Interface mutations in an antibody Fv designed against a DUF1858 protein

The starting design is an antibody Fv modelled against a mostly helical surface of a DUF1858 domain-containing protein from Eubacteriales. All structures and binding effects described here are computed predictions, not experimental measurements.

Target: MKTLRMNQTVYEATEKYPELIHIIAGWGYPQIRNSYLRRLMGSRYTIGEAISQLDLDKSAIIESLKRNGFEIINDPKPKYKN

Starting design: VH: QVQLQESGPGLVKPSETLSLTCTVSGFSVSDFYWHWVRQAPGKGLEWLGVILNEETPDYNTPFTSRLTISVDTSKNQFSLKLSSVTAADTAVYYCARDYDFAFDHWGQGTLVTVSS VL: EIVLTQSPDFQSVTPKEKVTITCRASQSSLRPPHWYQQKPDQSPKLLIKHTNELHSGIPSRFSGSGSGTDFTLTINSLEAEDAATYYCQQLGSLPLTFGQGTKLEIK

Numbering is sequential along each chain. Binder residues are marked HC (heavy chain) or LC (light chain), and unmarked residues belong to the target. Target Tyr36 sits among HC Tyr33, HC His35, HC Val50, HC Asp98 and LC Leu96. Nearby, HC Phe101 lies against Arg39 and Leu40, while the LC loops reach Tyr29, Gln31, Met41 and Arg44. This design is the first running best.

(1) HC D98S and HC F101L alter CDR-H3, where HC Asp98 hydrogen-bonds to Tyr36 and HC Phe101 rests against Arg39 and Leu40. Relative to the running best, the pair is likely to be highly detrimental to binding. The mutant cannot be placed reliably on the target. Shortening a hydrogen-bond acceptor and removing an aromatic ring could both contribute.

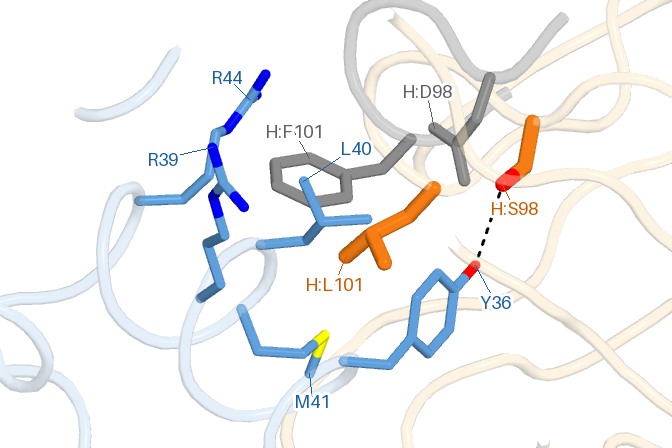
HC F101L and HC D98S, with old side chains in gray, new ones in orange, and target Tyr36, Arg39, Leu40, Met41 and Arg44 in blue. Dashes in these pictures mark polar contacts in a single prediction; a bond that most other predictions lack is treated as absent in the text.

(2) HC Y33R, HC H35I and LC G92M replace, respectively, a ring against Tyr36 and Arg39, a hydrogen-bond partner of Tyr36, and a glycine whose backbone bonds to Tyr29. With these mutations, the Fv is predicted to bind less strongly. Its new contacts are uncertain, but disturbed packing around Tyr36 and a positive charge near Arg39 are plausible costs.

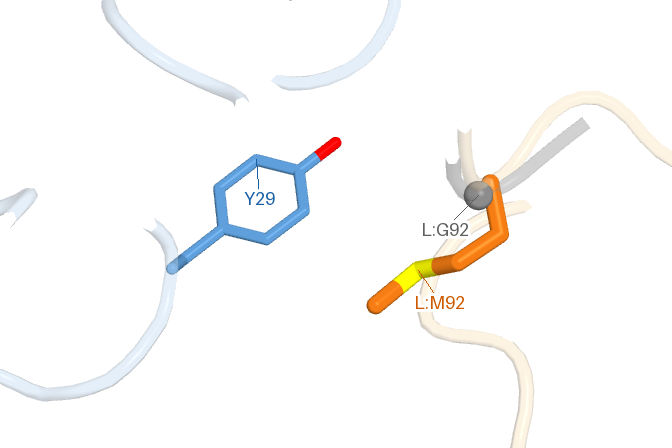
LC G92M beside target Tyr29.

(3) HC D98L replaces the aspartate bonded to Tyr36, and LC L91F enlarges a leucine that grazes Tyr36, Leu37 and Leu40. For this mutant, we would expect much weaker binding than the running best's. No dependable pose emerges. A leucine side chain cannot accept the tyrosine's hydrogen bond, and the added ring may crowd the site.

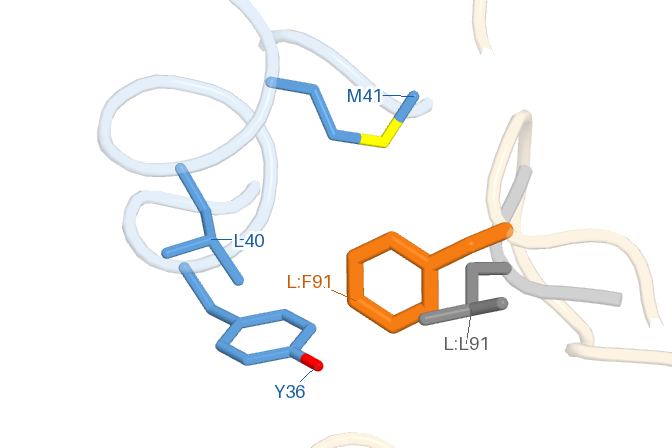
LC L91F with target Tyr36, Leu40 and Met41.

(4) HC L52Y, LC L91V and LC G92F change a leucine brushing Arg39, the leucine near Tyr36, Leu37 and Leu40, and the glycine bonded to Tyr29. In the modelled complex, the combination is roughly affinity-neutral, and it is not retained. HC Tyr52 still only brushes Arg39, while LC Val91 settles against Leu40. LC Phe92 packs against Tyr29 in place of the backbone bond, and LC Ser93 loses its hydrogen bond to Gln31. Added packing may offset the lost polar contacts.

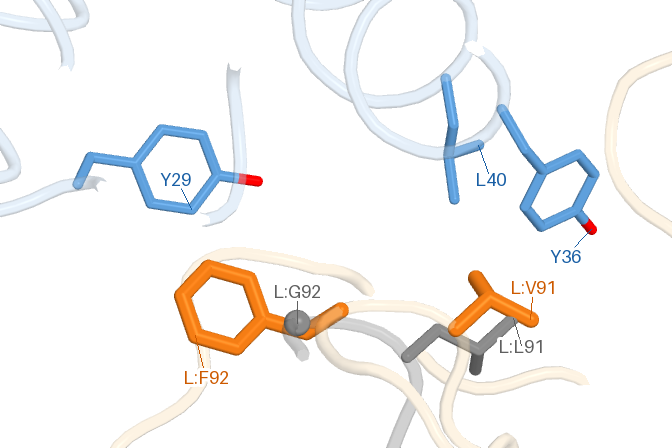
LC G92F and LC L91V with target Tyr29, Tyr36 and Leu40.

(5) HC D98N and HC D100I remove the charges of HC Asp98, the partner of Tyr36, and HC Asp100, which has no persistent target contact. As a result, much of the predicted affinity is lost. The binding geometry is unresolved. Asparagine can still hydrogen-bond, so Tyr36 may prefer a charged acceptor, although the second mutation could also be responsible.

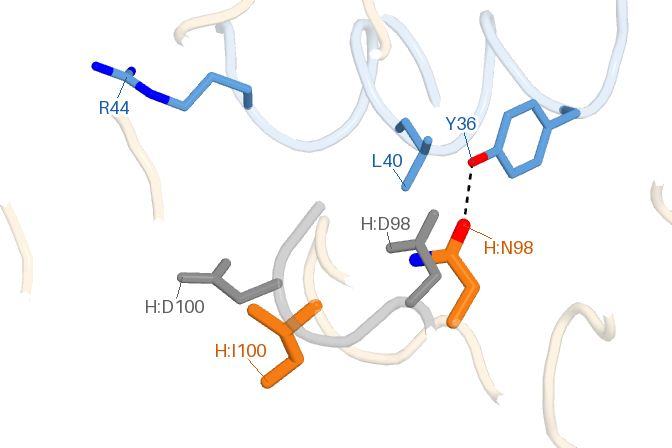
HC D98N and HC D100I with target Tyr36, Leu40 and Arg44.

(6) LC L91W and LC L94F put aromatic rings into CDR-L3. LC Leu91 lightly touches Tyr36, Leu37 and Leu40, while LC Leu94 lies against Asn34 and Leu37 and bonds to Gln31 through its backbone. The mutations are likely to be detrimental to binding relative to the running best. The rings may be too bulky, though there is no trustworthy pose to confirm this.

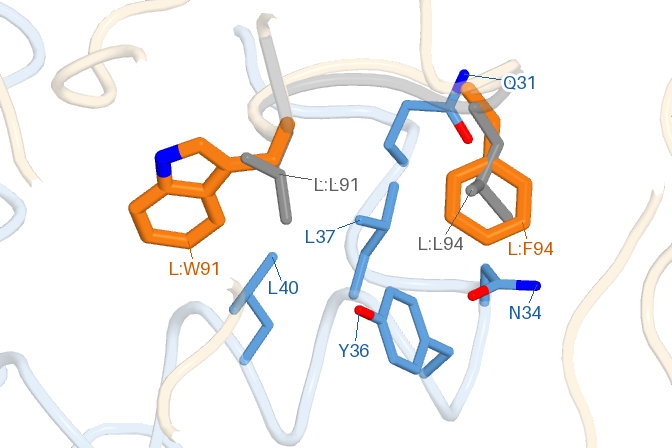
LC L94F and LC L91W laid onto the earlier design's pose, with target Gln31, Asn34, Tyr36, Leu37 and Leu40.

(7) HC D58E, HC D98Y and LC L94I alter the aspartates bonded to Asn34 and Tyr36, respectively, and the leucine against Asn34 and Leu37. Mutated in this way, the Fv is predicted to bind far less strongly. Its placement is uncertain. Exchanging a small acid for a large ring at HC position 98 is the most drastic change and a plausible cause, but it is not tested alone.

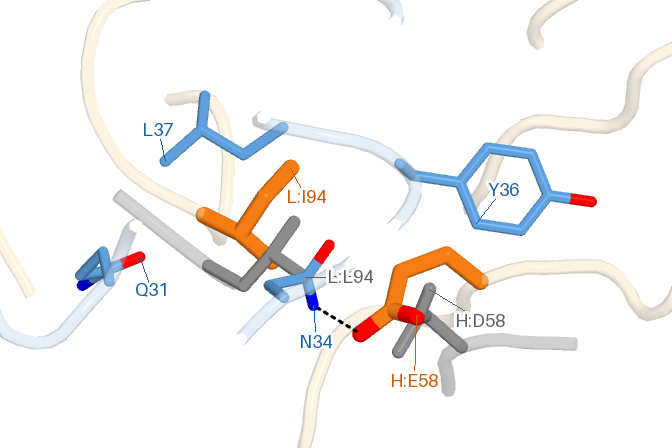
LC L94I and HC D58E with target Gln31, Asn34, Tyr36 and Leu37.

(8) HC Y33R replaces the ring against Tyr36 and Arg39, and HC E55I replaces a glutamate that just reaches Ser35. We would expect binding to be far weaker than the running best's. New contacts cannot be assigned. Both mutations make the HC surface more positive, which may suit the neighborhood of Arg39 poorly.

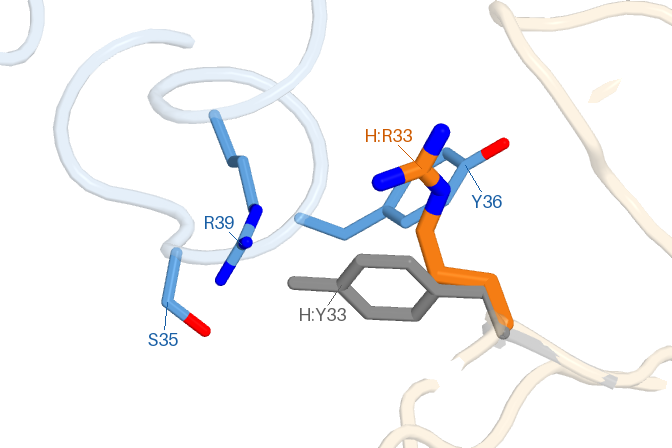
HC Y33R laid onto the earlier design's pose, with target Ser35, Tyr36 and Arg39.

(9) HC Y33F, LC S93F and LC L94Q change the tyrosine beside Tyr36 and Arg39, the serine bonded to Gln31, and the leucine covering Asn34 and Leu37. Together they are computed to be an affinity-reducing change. The complex has no well-defined arrangement. Because the HC ring survives, the cost may lie in the missing hydroxyls or in placing a polar amide beside Leu37.

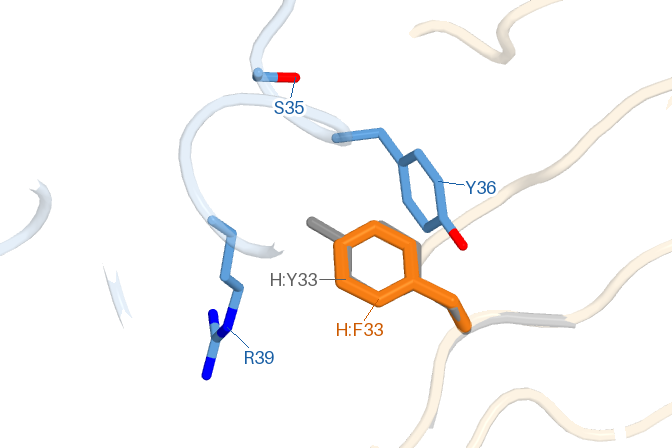
HC Y33F superimposed on the earlier design's pose, with target Ser35, Tyr36 and Arg39.

(10) HC Y33G removes the side chain against Tyr36 and Arg39, while LC L30Y enlarges a leucine nestled among Tyr29, Met41 and Leu54. As a result, affinity is predicted to fall. Neither new residue can be located with confidence. Glycine probably leaves a gap beside Tyr36, but that effect cannot be separated from the LC mutation.

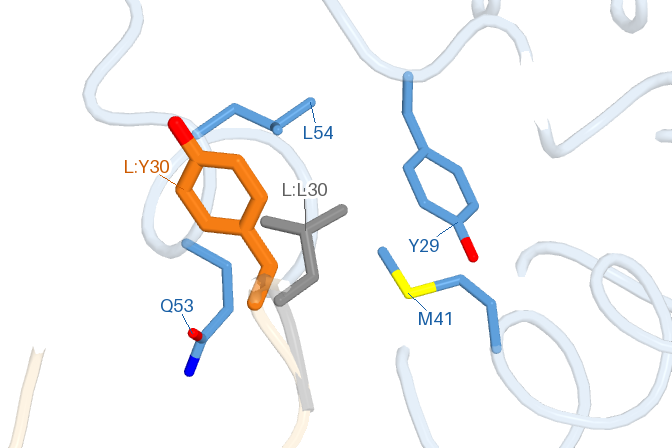
LC L30Y superimposed on the earlier design's pose, with target Tyr29, Met41, Gln53 and Leu54.

(11) LC S29I and LC R31A alter CDR-L1, where LC Ser29 makes no lasting contact and LC Arg31 lies against Leu40, close to Arg44. The pair is likely to be highly beneficial for binding, and this mutant becomes the running best. LC Ile29 has no steady partner, and LC Ala31 only skims Leu40 and Met41. Elsewhere, HC Phe101 gains packing with Tyr36, LC Pro32 with Arg44, and LC Leu91 with Leu40, although LC Ser93 loses its bond to Gln31. Relieving repulsion between the arginines plausibly allows a closer fit, but a contribution from LC Ile29 is not excluded.

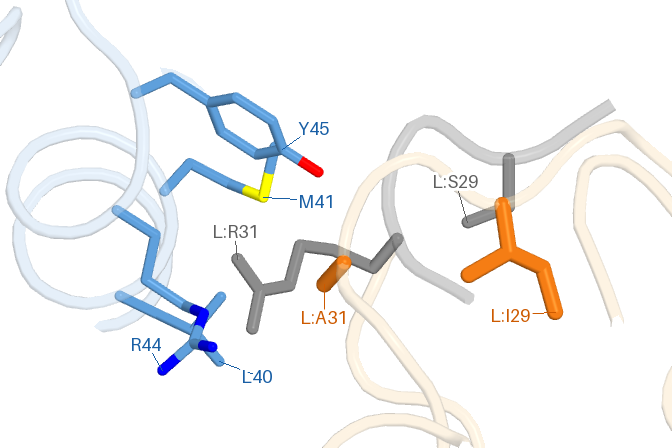
LC R31A and LC S29I with target Leu40, Met41, Arg44 and Tyr45.

(12) HC Y33V, LC A31E and LC P32A are made together. In the running best, HC Tyr33 packs against Tyr36 and Arg39 and hydrogen-bonds to the latter, LC Ala31 skims Leu40 and Met41, and LC Pro32 meets Arg44. We would expect this mutant to bind much more weakly. LC Glu31 packs against Leu40 and forms a salt bridge with Arg44, but HC Val33 keeps only Tyr36 and LC Ala32 disengages. These losses apparently outweigh both the salt bridge and new packing between HC Leu52 and Arg39.

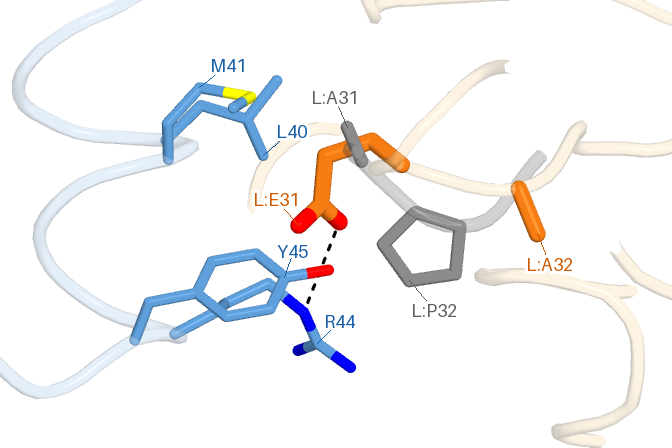
LC A31E and LC P32A with target Leu40, Met41, Arg44 and Tyr45.

(13) HC D58H replaces the aspartate bonded to Asn34, and HC F101Y adds a hydroxyl to the ring against Tyr36, Arg39 and Leu40. In the modelled complex, this is an affinity-reducing change. HC His58 hydrogen-bonds to Asn34 and Ser35, and HC Tyr101 keeps the same packing partners, so the contacts do not explain the decline.

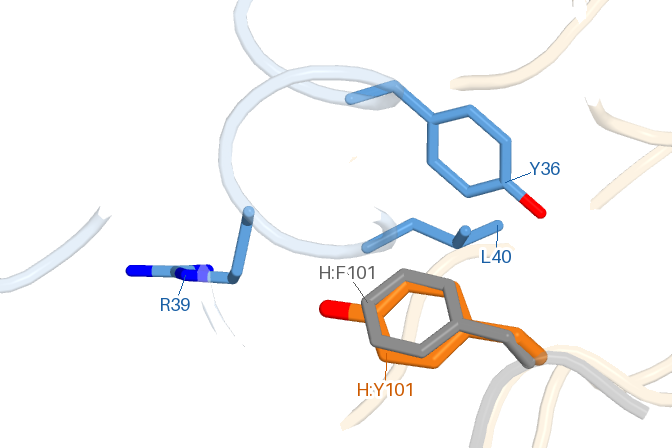
HC F101Y with target Tyr36, Arg39 and Leu40.

(14) LC I29V, LC P32F and LC P33L change CDR-L1 residues of which only LC Pro32 steadily touches the target, at Arg44. As a result, predicted affinity is gained, and all three mutations pass into the running best. LC Phe32 spreads across Leu40, Met41, Arg44 and Tyr45, while LC Val29 and LC Leu33 make no stable contact. LC Leu91 gains packing with Tyr36 and LC Gly92 a backbone bond to Gln31, whereas LC Leu30 loses one to Tyr45. The ring probably covers this largely nonpolar patch better, though removing the prolines may also reshape the loop.

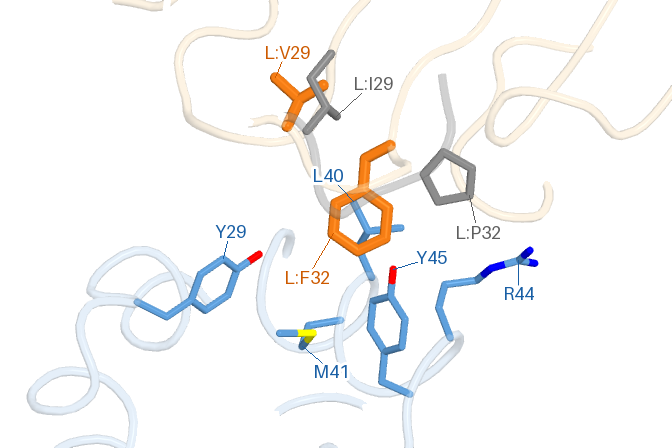
LC P32F and LC I29V with target Tyr29, Leu40, Met41, Arg44 and Tyr45.

(15) LC E53T, LC G92L and LC L94F replace a glutamate salt-bridged to Arg44, the glycine now bonded to Gln31, and the leucine against Asn34 and Leu37. Relative to the running best, they are likely to be detrimental to binding. LC Thr53 loses touch with the target, and LC Leu92 merely grazes Gln31 and Leu37. LC Phe94 additionally reaches Tyr36, but LC Leu91 and LC Leu96 no longer pack there. The missing salt bridge and the rearrangement around Tyr36 may both count.

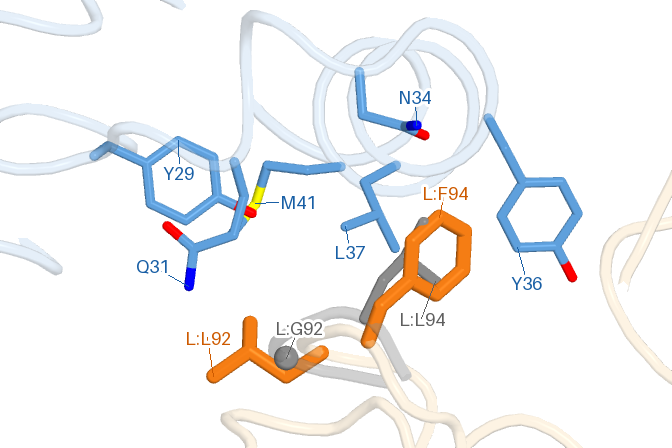
LC L94F and LC G92L with target Tyr29, Gln31, Asn34, Tyr36 and Leu37.

The best design overall is mutant 14, which is predicted to bind far more strongly than the start and has a confidently modelled interface. Its net mutations are LC S29V, LC R31A, LC P32F and LC P33L.

Final design: VH: QVQLQESGPGLVKPSETLSLTCTVSGFSVSDFYWHWVRQAPGKGLEWLGVILNEETPDYNTPFTSRLTISVDTSKNQFSLKLSSVTAADTAVYYCARDYDFAFDHWGQGTLVTVSS VL: EIVLTQSPDFQSVTPKEKVTITCRASQSVLAFLHWYQQKPDQSPKLLIKHTNELHSGIPSRFSGSGSGTDFTLTINSLEAEDAATYYCQQLGSLPLTFGQGTKLEIK

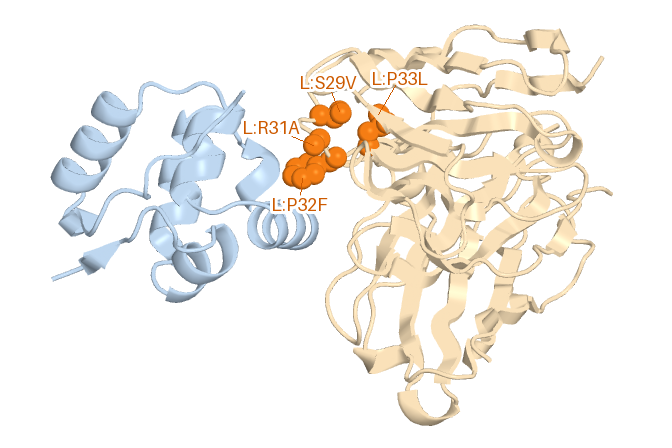
The final complex, with the target in pale blue, the binder in pale orange, and side chains that differ from the start as orange spheres.

Because every mutant combines mutations, preferences at single positions remain inferences. The predictions favor enclosing target Tyr36 with a short acidic acceptor at HC Asp98, rings at HC Tyr33, HC His35 and HC Phe101, and aliphatic side chains at HC Val50, LC Leu91 and LC Leu96. Alongside, HC Asp58 bonds to Asn34 and LC Leu94 covers Leu37. Around Leu40, Met41, Arg44 and Tyr45, they favor a small neutral residue at LC position 31 and an aromatic one at LC position 32, with HC Asp100 and LC Glu53 pairing with Arg44.

The predictions disfavor positive charge near Arg39 or Arg44, aromatic bulk at LC position 91, and every tested combination that replaces HC Asp98, HC Tyr33 or LC Leu94. Valine at LC position 91 and phenylalanine at LC position 92 appear tolerated together in the starting design. A new salt bridge or hydrogen bond does not by itself ensure a predicted gain, particularly when existing packing is given up.